# An antibody Fv against a bacterial endonuclease domain-containing protein

The surface our starting antibody covers is mostly a helical stretch near the C-terminus of the target, a bacterial endonuclease domain-containing protein, together with neighbouring strands and loops. Every structure and outcome here is a computer prediction, untested by experiment.

The target: MSQENFDNLFYGASSVIRQFAKDIRTRMTPSEKILWSELRNKKLDGLKFRRQHPIEYYIADFYCHEKKLVIEIDGEIHLYQKQYDIGRTAELERFGIQVIRFKNEDVLFRVSSVLSQISDCCSRINIEV

The starting Fv: VH: QVQLKESGPGLVAPSQSLSITCTVSGFSLSEYRVHWVRQPPGKGLEWLGVIWGSGSIDYNSALMSRVSISKDNSKSQVFLKMKSLQTDDTAMYYCARIDNIVGYGGYAEHYWGQGTSVTVSS VL: QAVVTQESALTTSPGETVTLTCRSSTGAVAGRHDANWVQEKPDHLFTGLIGGTSNRIPGVPARFSGSLIGDKAALTITGAQTEDEAIYFCALDYYKTHVFGGGTKLTVL

The predicted pose of the binder on its target:
Amino acid sequence: MSQENFDNLFYGASSVIRQFAKDIRTRMTPSEKILWSELRNKKLDGLKFRRQHPIEYYIADFYCHEKKLVIEIDGEIHLYQKQYDIGRTAELERFGIQVIRFKNEDVLFRVSSVLSQISDCCSRINIEV
Amino acid sequence: QVQLKESGPGLVAPSQSLSITCTVSGFSLSEYRVHWVRQPPGKGLEWLGVIWGSGSIDYNSALMSRVSISKDNSKSQVFLKMKSLQTDDTAMYYCARIDNIVGYGGYAEHYWGQGTSVTVSS
Amino acid sequence: QAVVTQESALTTSPGETVTLTCRSSTGAVAGRHDANWVQEKPDHLFTGLIGGTSNRIPGVPARFSGSLIGDKAALTITGAQTEDEAIYFCALDYYKTHVFGGGTKLTVL
Repeated sequence: MSQENFDNLFYGASSVIRQFAKDIRTRMTPSEKILWSELRNKKLDGLKFRRQHPIEYYIADFYCHEKKLVIEIDGEIHLYQKQYDIGRTAELERFGIQVIRFKNEDVLFRVSSVLSQISDCCSRINIEV
Repeated sequence: QVQLKESGPGLVAPSQSLSITCTVSGFSLSEYRVHWVRQPPGKGLEWLGVIWGSGSIDYNSALMSRVSISKDNSKSQVFLKMKSLQTDDTAMYYCARIDNIVGYGGYAEHYWGQGTSVTVSS
Repeated sequence: QAVVTQESALTTSPGETVTLTCRSSTGAVAGRHDANWVQEKPDHLFTGLIGGTSNRIPGVPARFSGSLIGDKAALTITGAQTEDEAIYFCALDYYKTHVFGGGTKLTVL
């Protein structure tokens, strides 16, 4: 991967952030396991998703580079930190990245609707090269 | 407001083909998926398939050799075609928009057409 | 192909609480599938009640609620009314495949 392509994929994320992302990829919550089992190996619409993907100063739960789409699973603690999440979303959007957020219970109990919504979102994203 | 309306032939002979048109209004077919469902007389509902906003299609595996779904976004029309009809294909045929929005501010919506009656008889 | 199983018939009385259930042949509904509940009245009048297992569709009376009970999806009518006499279908959403149950005929005496 060229340095330019590497920087485009990670949006300038530092080596410290990239190493931290690598470390946390060894662990998954139950909802992350469920969603990843449906996203991995290009299962959703032939799109490649990556887990715990570094983007500048942030680590995305799931990221599809082809669509510039971040998927986040928020736990109950994240619900009490809504202001932080709004600021994070705005910063990602400056890179042209769209963010979809799901509650932990949505993935645990409504995964079919989660997948349908991701698929619909991906079909609407028009990334011309 | 959101509406779906089925239009079909009414009566079809056995071994022939069925064509039903679902005309929609109040939403874009490029953004929402549309399902096809049928109900034989005195029986329950059977899902036939779905066409996604992208144009991708998923079928009931038991019927997929005989069923074809397509659409024309510019005409706001979804098409159901079924070949090799038998008398047990007699049913009410429906198109429906069934959405389930999850996440923050999530909700569910259902919109059903009135249905069109199809009788397969000689 | 998955089979979705519902009670064939249930009887209740006005003011009573009644629960209809929906089971997948593929296992527990939670963590795999979403349940939709649809009411059928004469003549082929279909009204969506619940989507995403528990989300009440706008305009549906608050007495209708969706939940999970054990391995099943459930529709509960709290304080049934005579106009609730209908056939109730469960549809399980397997993402790319959807399967209807056989329907439950609810009688309200």

Numbering is sequential along each chain. Antibody residues are marked VH or VL, and unmarked residues are the target's. Each round modifies the parent, the best design so far.

Round 1. Consider VH Val102 to Thr, VL Gly52 to Arg and VL Asp93 to Thr. The valine packs against Phe102, Asp106, Arg110, Ser113 and Val114, the glycine grazes Arg110, and the aspartate makes a backbone hydrogen bond with Ser112. Predicted binding worsens sharply, and no reliable pose emerges. Burying a hydroxyl or crowding one arginine against another could be responsible.

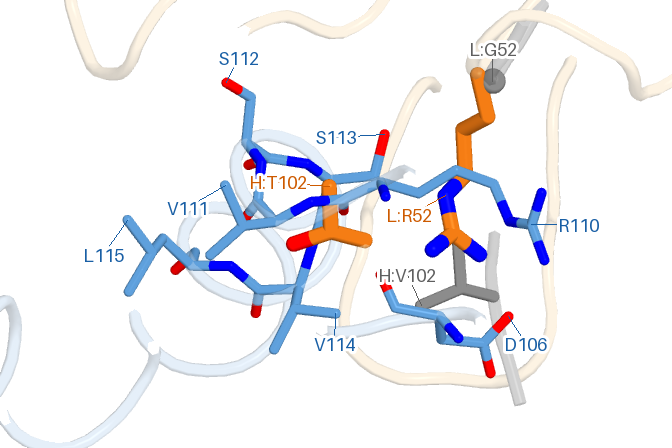
VH Val102 to Thr and VL Gly52 to Arg, overlaid on the parent's pose near Asp106 and Arg110, with old side chains gray, new ones orange and target residues blue. These views use one predicted model apiece and draw its polar contacts as dashes; the text counts only contacts that most of the models share.

Round 2. This binder carries VL Tyr95 to Ile, replacing a ring that rests on Ser112, Leu115 and Ser116. It is predicted to underperform the parent. The antibody docks differently, with the isoleucine merely brushing Glu93 and Gly96. A branched side chain probably covers the helix less well than a flat ring.

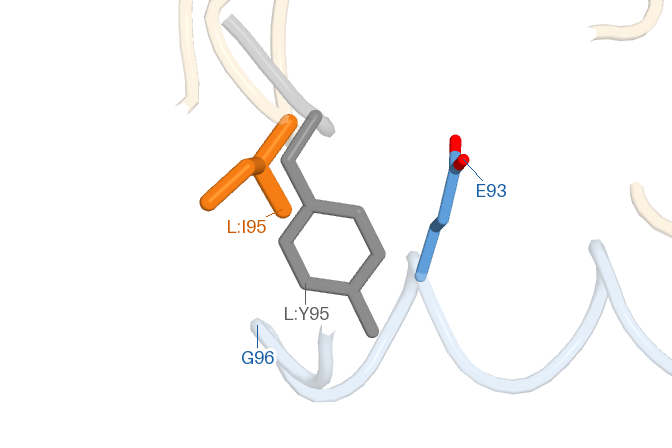
VL Tyr95 to Ile near Glu93 and Gly96, with the parent overlaid on the new pose.

Round 3. VH Ile101 to Pro changes a CDR-H3 residue lying against Gln117. The variant behaves as an improved binder in the model and becomes the parent. Proline hardly reaches Gln117, but the pose shifts: VH Asp99 forms a salt bridge with Arg124, and VH Val102 trades several contacts for packing on Gln117. Proline may help by restraining the loop.

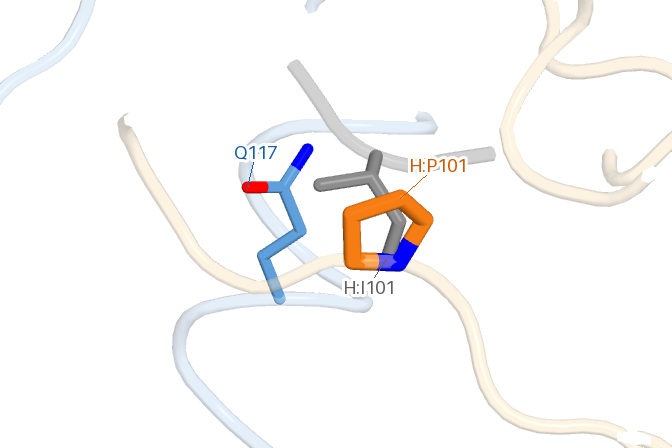
VH Ile101 to Pro beside Gln117.

Round 4. Next come VH Asp99 to Thr, VH Ala108 to Ser and VL His33 to Ala. The aspartate pairs with Arg124, the histidine hydrogen-bonds to Ser112, and the alanine has no lasting contact. Computed binding is better than the parent's, so all three carry forward. The new side chains contact little, but another shift returns VH Val102 to Phe102, Asp106 and Arg110. That packing may outweigh the lost polar bonds.

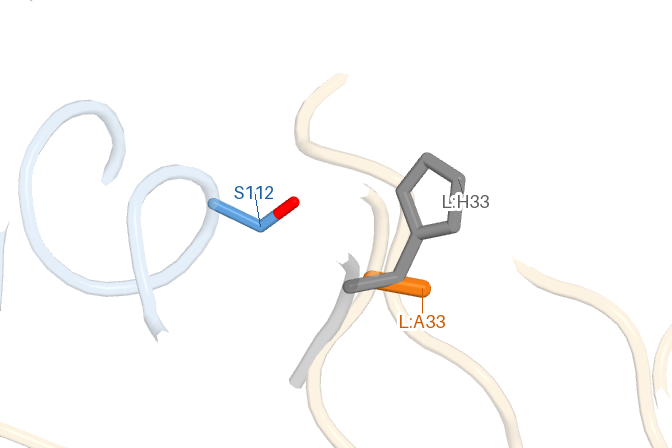
VL His33 to Ala near Ser112, with the parent overlaid on the new pose.

Round 5. VH Ser30 to His alters a residue just skimming Ser123. Predicted binding gets neither stronger nor weaker, and the parent stays. Histidine only brushes Ser123 and Arg124, so this position seems too peripheral to matter much.

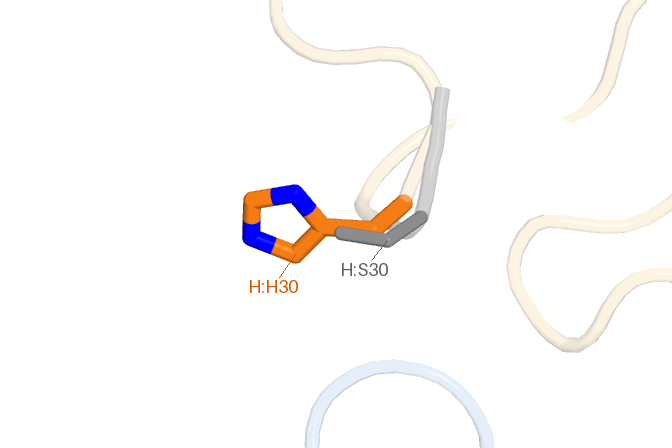
VH Ser30 to His, with no target residue close enough to draw.

Round 6. Consider VH Pro101 to Val, VL Ala33 to Val and VL Asp93 to Trp. The proline grazes Gln117, the alanine grazes Phe109 and Ser112, and the aspartate has its backbone bond with Ser112. Predicted binding falls steeply. Tryptophan adds a hydrogen bond to Ser116, but VH Tyr104 loses Asp74 and Arg101. Extra bulk or a looser CDR-H3 may unsettle the fit.

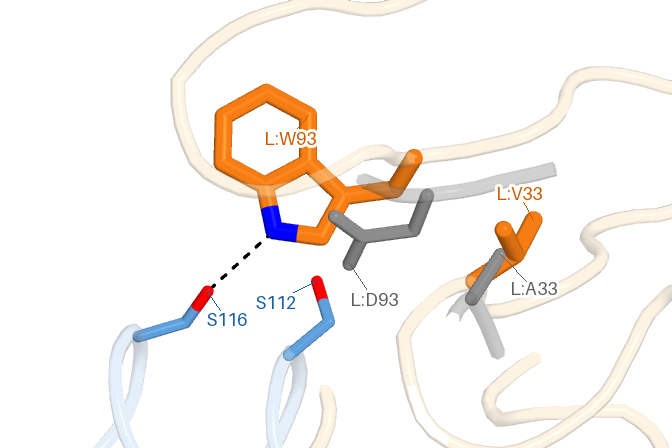
VL Asp93 to Trp and VL Ala33 to Val beside Ser112 and Ser116.

Round 7. This binder carries VH Asn100 to Ile, VH Val102 to Gly and VH Tyr104 to Gly. The asparagine skims Ser113, the valine packs around Phe102 and Val114, and the tyrosine hydrogen-bonds to Asp74 while lying against Arg101 and Lys103. In the model it binds less well than the parent. Isoleucine packs on Ser113, but the glycines surrender both patches of side-chain contact, plausibly the larger effect.

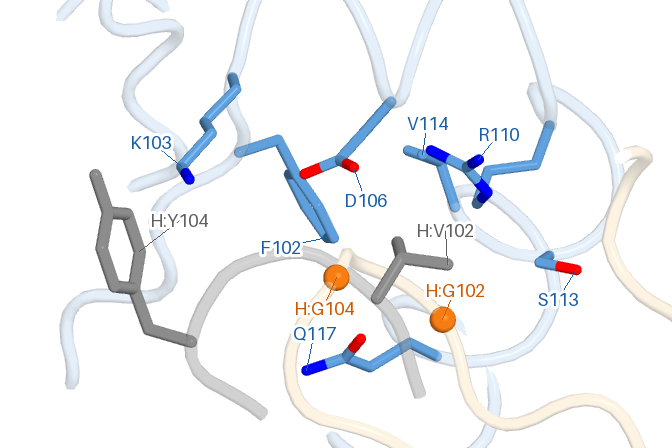
VH Val102 to Gly and VH Tyr104 to Gly near Phe102, Lys103 and Val114.

Round 8. VH Tyr107 to Thr, VH His110 to Tyr and VL His98 to Gln replace residues with no persistent target contact. The variant is a better predicted binder and becomes the parent. The replacements make no steady contact either. However, VL Gly31 and VL Asp34 gain hydrogen bonds to the backbone of Leu108 and Val111, respectively, while VH Arg33 loses its salt bridge with Asp120. The benefit is presumably indirect, and no single substitution can claim it.

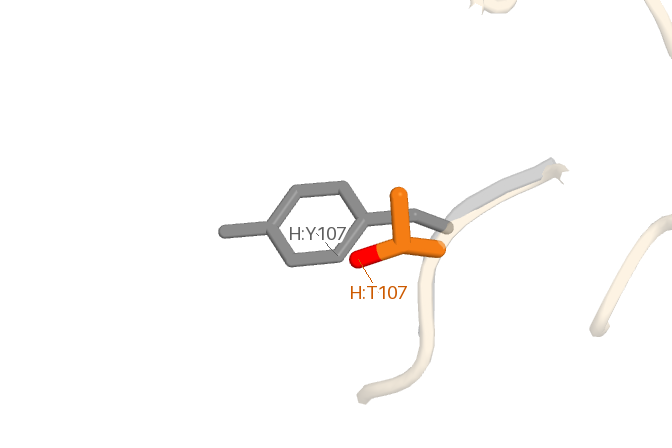
VH Tyr107 to Thr, with the parent overlaid on the new pose and no target residue close enough to draw.

Round 9. Now we make VH Arg33 to Ser, VL Asp93 to Ser and VL Tyr94 to Ile. The arginine grazes Ser116, the aspartate packs on and hydrogen-bonds to Ser112, and the tyrosine brushes that same serine. Computed binding is far worse than the parent's. VL Ser93 makes only a backbone bond, and VH Trp52 and VL Tyr95 lose packing on Ser116 and Ser112, respectively. The replaced residues may have supported these rings.

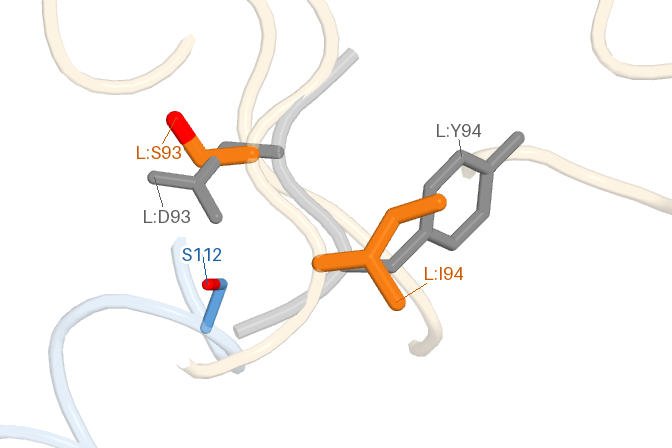
VL Asp93 to Ser and VL Tyr94 to Ile beside Ser112.

Round 10. We revisit VL Tyr95 to Ile. The tyrosine now packs against Leu44, Ser112, Leu115 and Ser116, and hydrogen-bonds to Ser119. The predicted effect is much weaker binding, with no dependable pose. Isoleucine lacks both the ring and the hydroxyl, which may explain the loss.

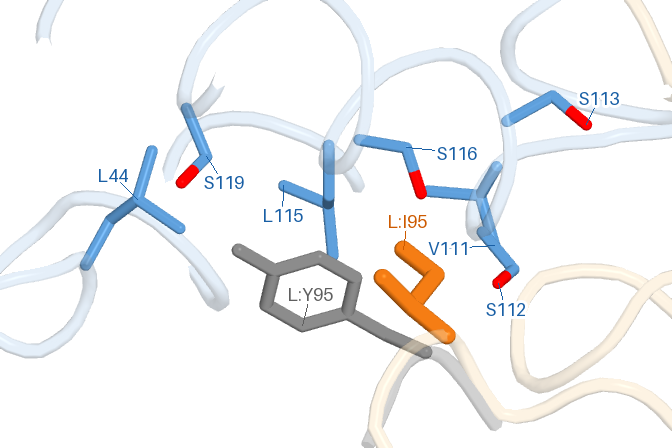
VL Tyr95 to Ile, overlaid on the parent's pose near Leu44, Leu115 and Ser119.

Round 11. Consider VH Gly103 to Ile, where glycine makes a backbone hydrogen bond with Asp106. Predicted binding drops heavily. Isoleucine packs on Ile100, Phe102 and Gln117, but the Asp106 bond disappears, as does the bond from VH Tyr104 to Asp74. This turn may need glycine's small size and backbone freedom.

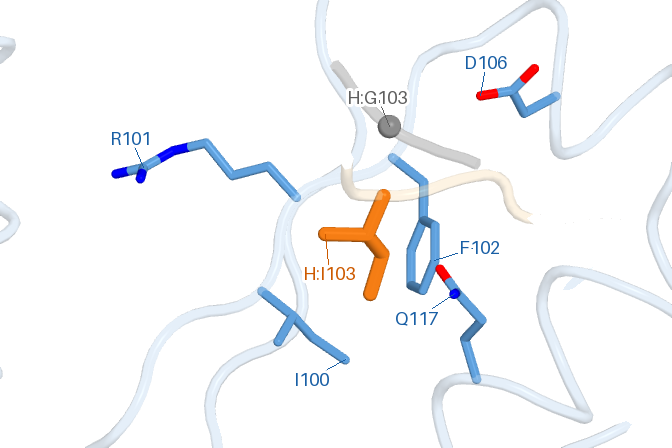
VH Gly103 to Ile among Ile100, Phe102, Asp106 and Gln117.

Round 12. This binder carries VH Gly103 to Tyr, at that same contact with Asp106. It is predicted to fall far short of the parent. The ring packs on Phe102 and Gln117, but the Asp106 bond goes again, along with the VL bonds to Leu108 and Val111. Both branched and aromatic bulk seem to displace the antibody.

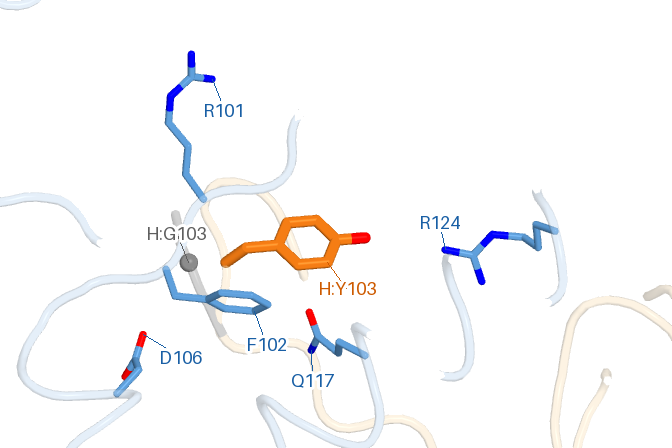
VH Gly103 to Tyr near Phe102, Asp106 and Gln117.

Round 13. VH Pro101 to Val comes with VH Ser108 to Gly and VL Ala33 to Arg. The proline skims Arg110, the serine has no steady contact, and the alanine skims Phe109 and Val111. The variant models as a badly compromised binder, without a trustworthy pose. A more flexible CDR-H3 or an oversized arginine could each contribute.

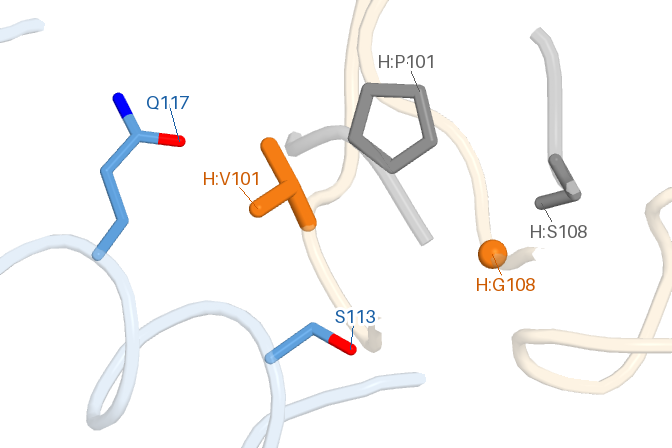
VH Pro101 to Val and VH Ser108 to Gly, overlaid on the parent's pose near Ser113 and Gln117.

Round 14. We combine VH Tyr104 to Gly, VL Arg32 to Gly and VL Ala33 to Val. The tyrosine holds Asp74 and Lys103, while both VL residues lightly touch Val111. Computed binding is much poorer than the parent's. The pose shifts, VL Gly32 bonds to the Ser112 backbone, and VH Gly104 makes no lasting contact. Losing the tyrosine is a plausible cause, though it is not tested alone.

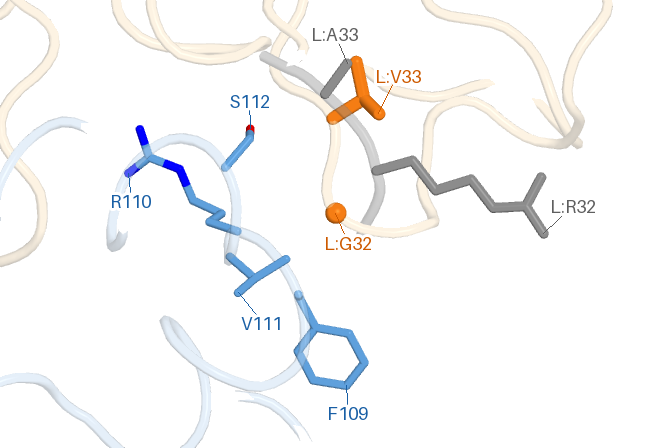
VL Arg32 to Gly and VL Ala33 to Val near Val111 and Ser112, with the parent overlaid on the new pose.

Round 15. VL Asp34 to Glu lengthens a side chain that packs on Arg110 and hydrogen-bonds to the backbone of Val111, Ser112 and Ser113. Binding is predicted to become far weaker, and no convincing pose appears. Aspartate seems to cap the start of the helix, where backbone amides welcome a negative charge. Glutamate keeps the charge but probably overreaches.

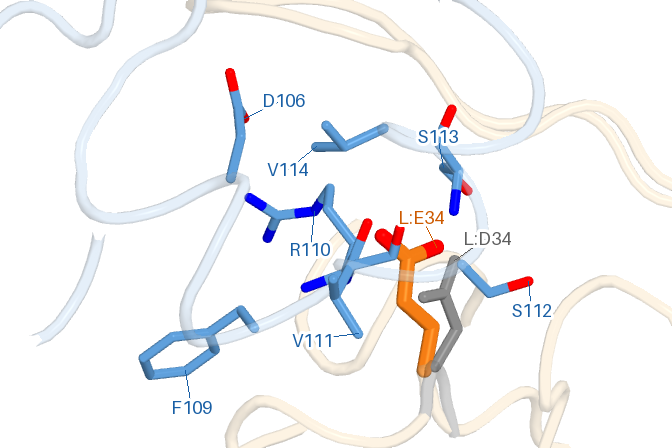
VL Asp34 to Glu, overlaid on the parent's pose near Arg110, Val111, Ser112 and Ser113.

The best design comes from round 8 and retains the substitutions of rounds 3 and 4. It is predicted to bind far better than the start, with a confidently modelled interface.

Its sequence: VH: QVQLKESGPGLVAPSQSLSITCTVSGFSLSEYRVHWVRQPPGKGLEWLGVIWGSGSIDYNSALMSRVSISKDNSKSQVFLKMKSLQTDDTAMYYCARITNPVGYGGTSEYYWGQGTSVTVSS VL: QAVVTQESALTTSPGETVTLTCRSSTGAVAGRADANWVQEKPDHLFTGLIGGTSNRIPGVPARFSGSLIGDKAALTITGAQTEDEAIYFCALDYYKTQVFGGGTKLTVL

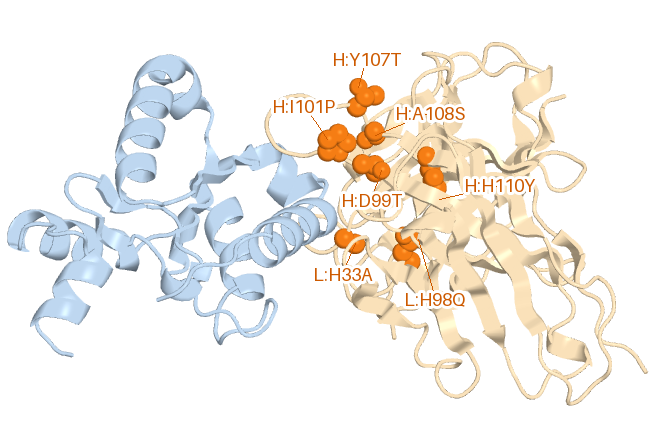
The final complex, with the target pale blue, the antibody pale orange and side chains that differ from the start as orange spheres.

So what does this target want? Single substitutions give the clearest lessons. The predictions favor a short carboxylate at VL 34 for the helix backbone, tyrosine at VL 95 across Leu115 and Ser116, glycine at VH 103 beside Asp106, and proline over isoleucine at VH 101.

Less directly, they favor a compact hydrophobic residue at VH 102 against Phe102 and Val114, tyrosine at VH 104 reaching Asp74, aspartate at VL 93 beside Ser112, and a small residue at VL 33. VH Trp52 on Ser116, and VL Thr53, VL Ser54 and VL Leu68 around Phe109, round out the modelled interface but are never varied.

They argue against lengthening VL Asp34, trading away the VL Tyr95 ring or adding bulk at VH 103. Salt bridges to Asp120 and Arg124 appear dispensable, and extra contacts are a poor bargain when they cost the close fit at the start of the helix.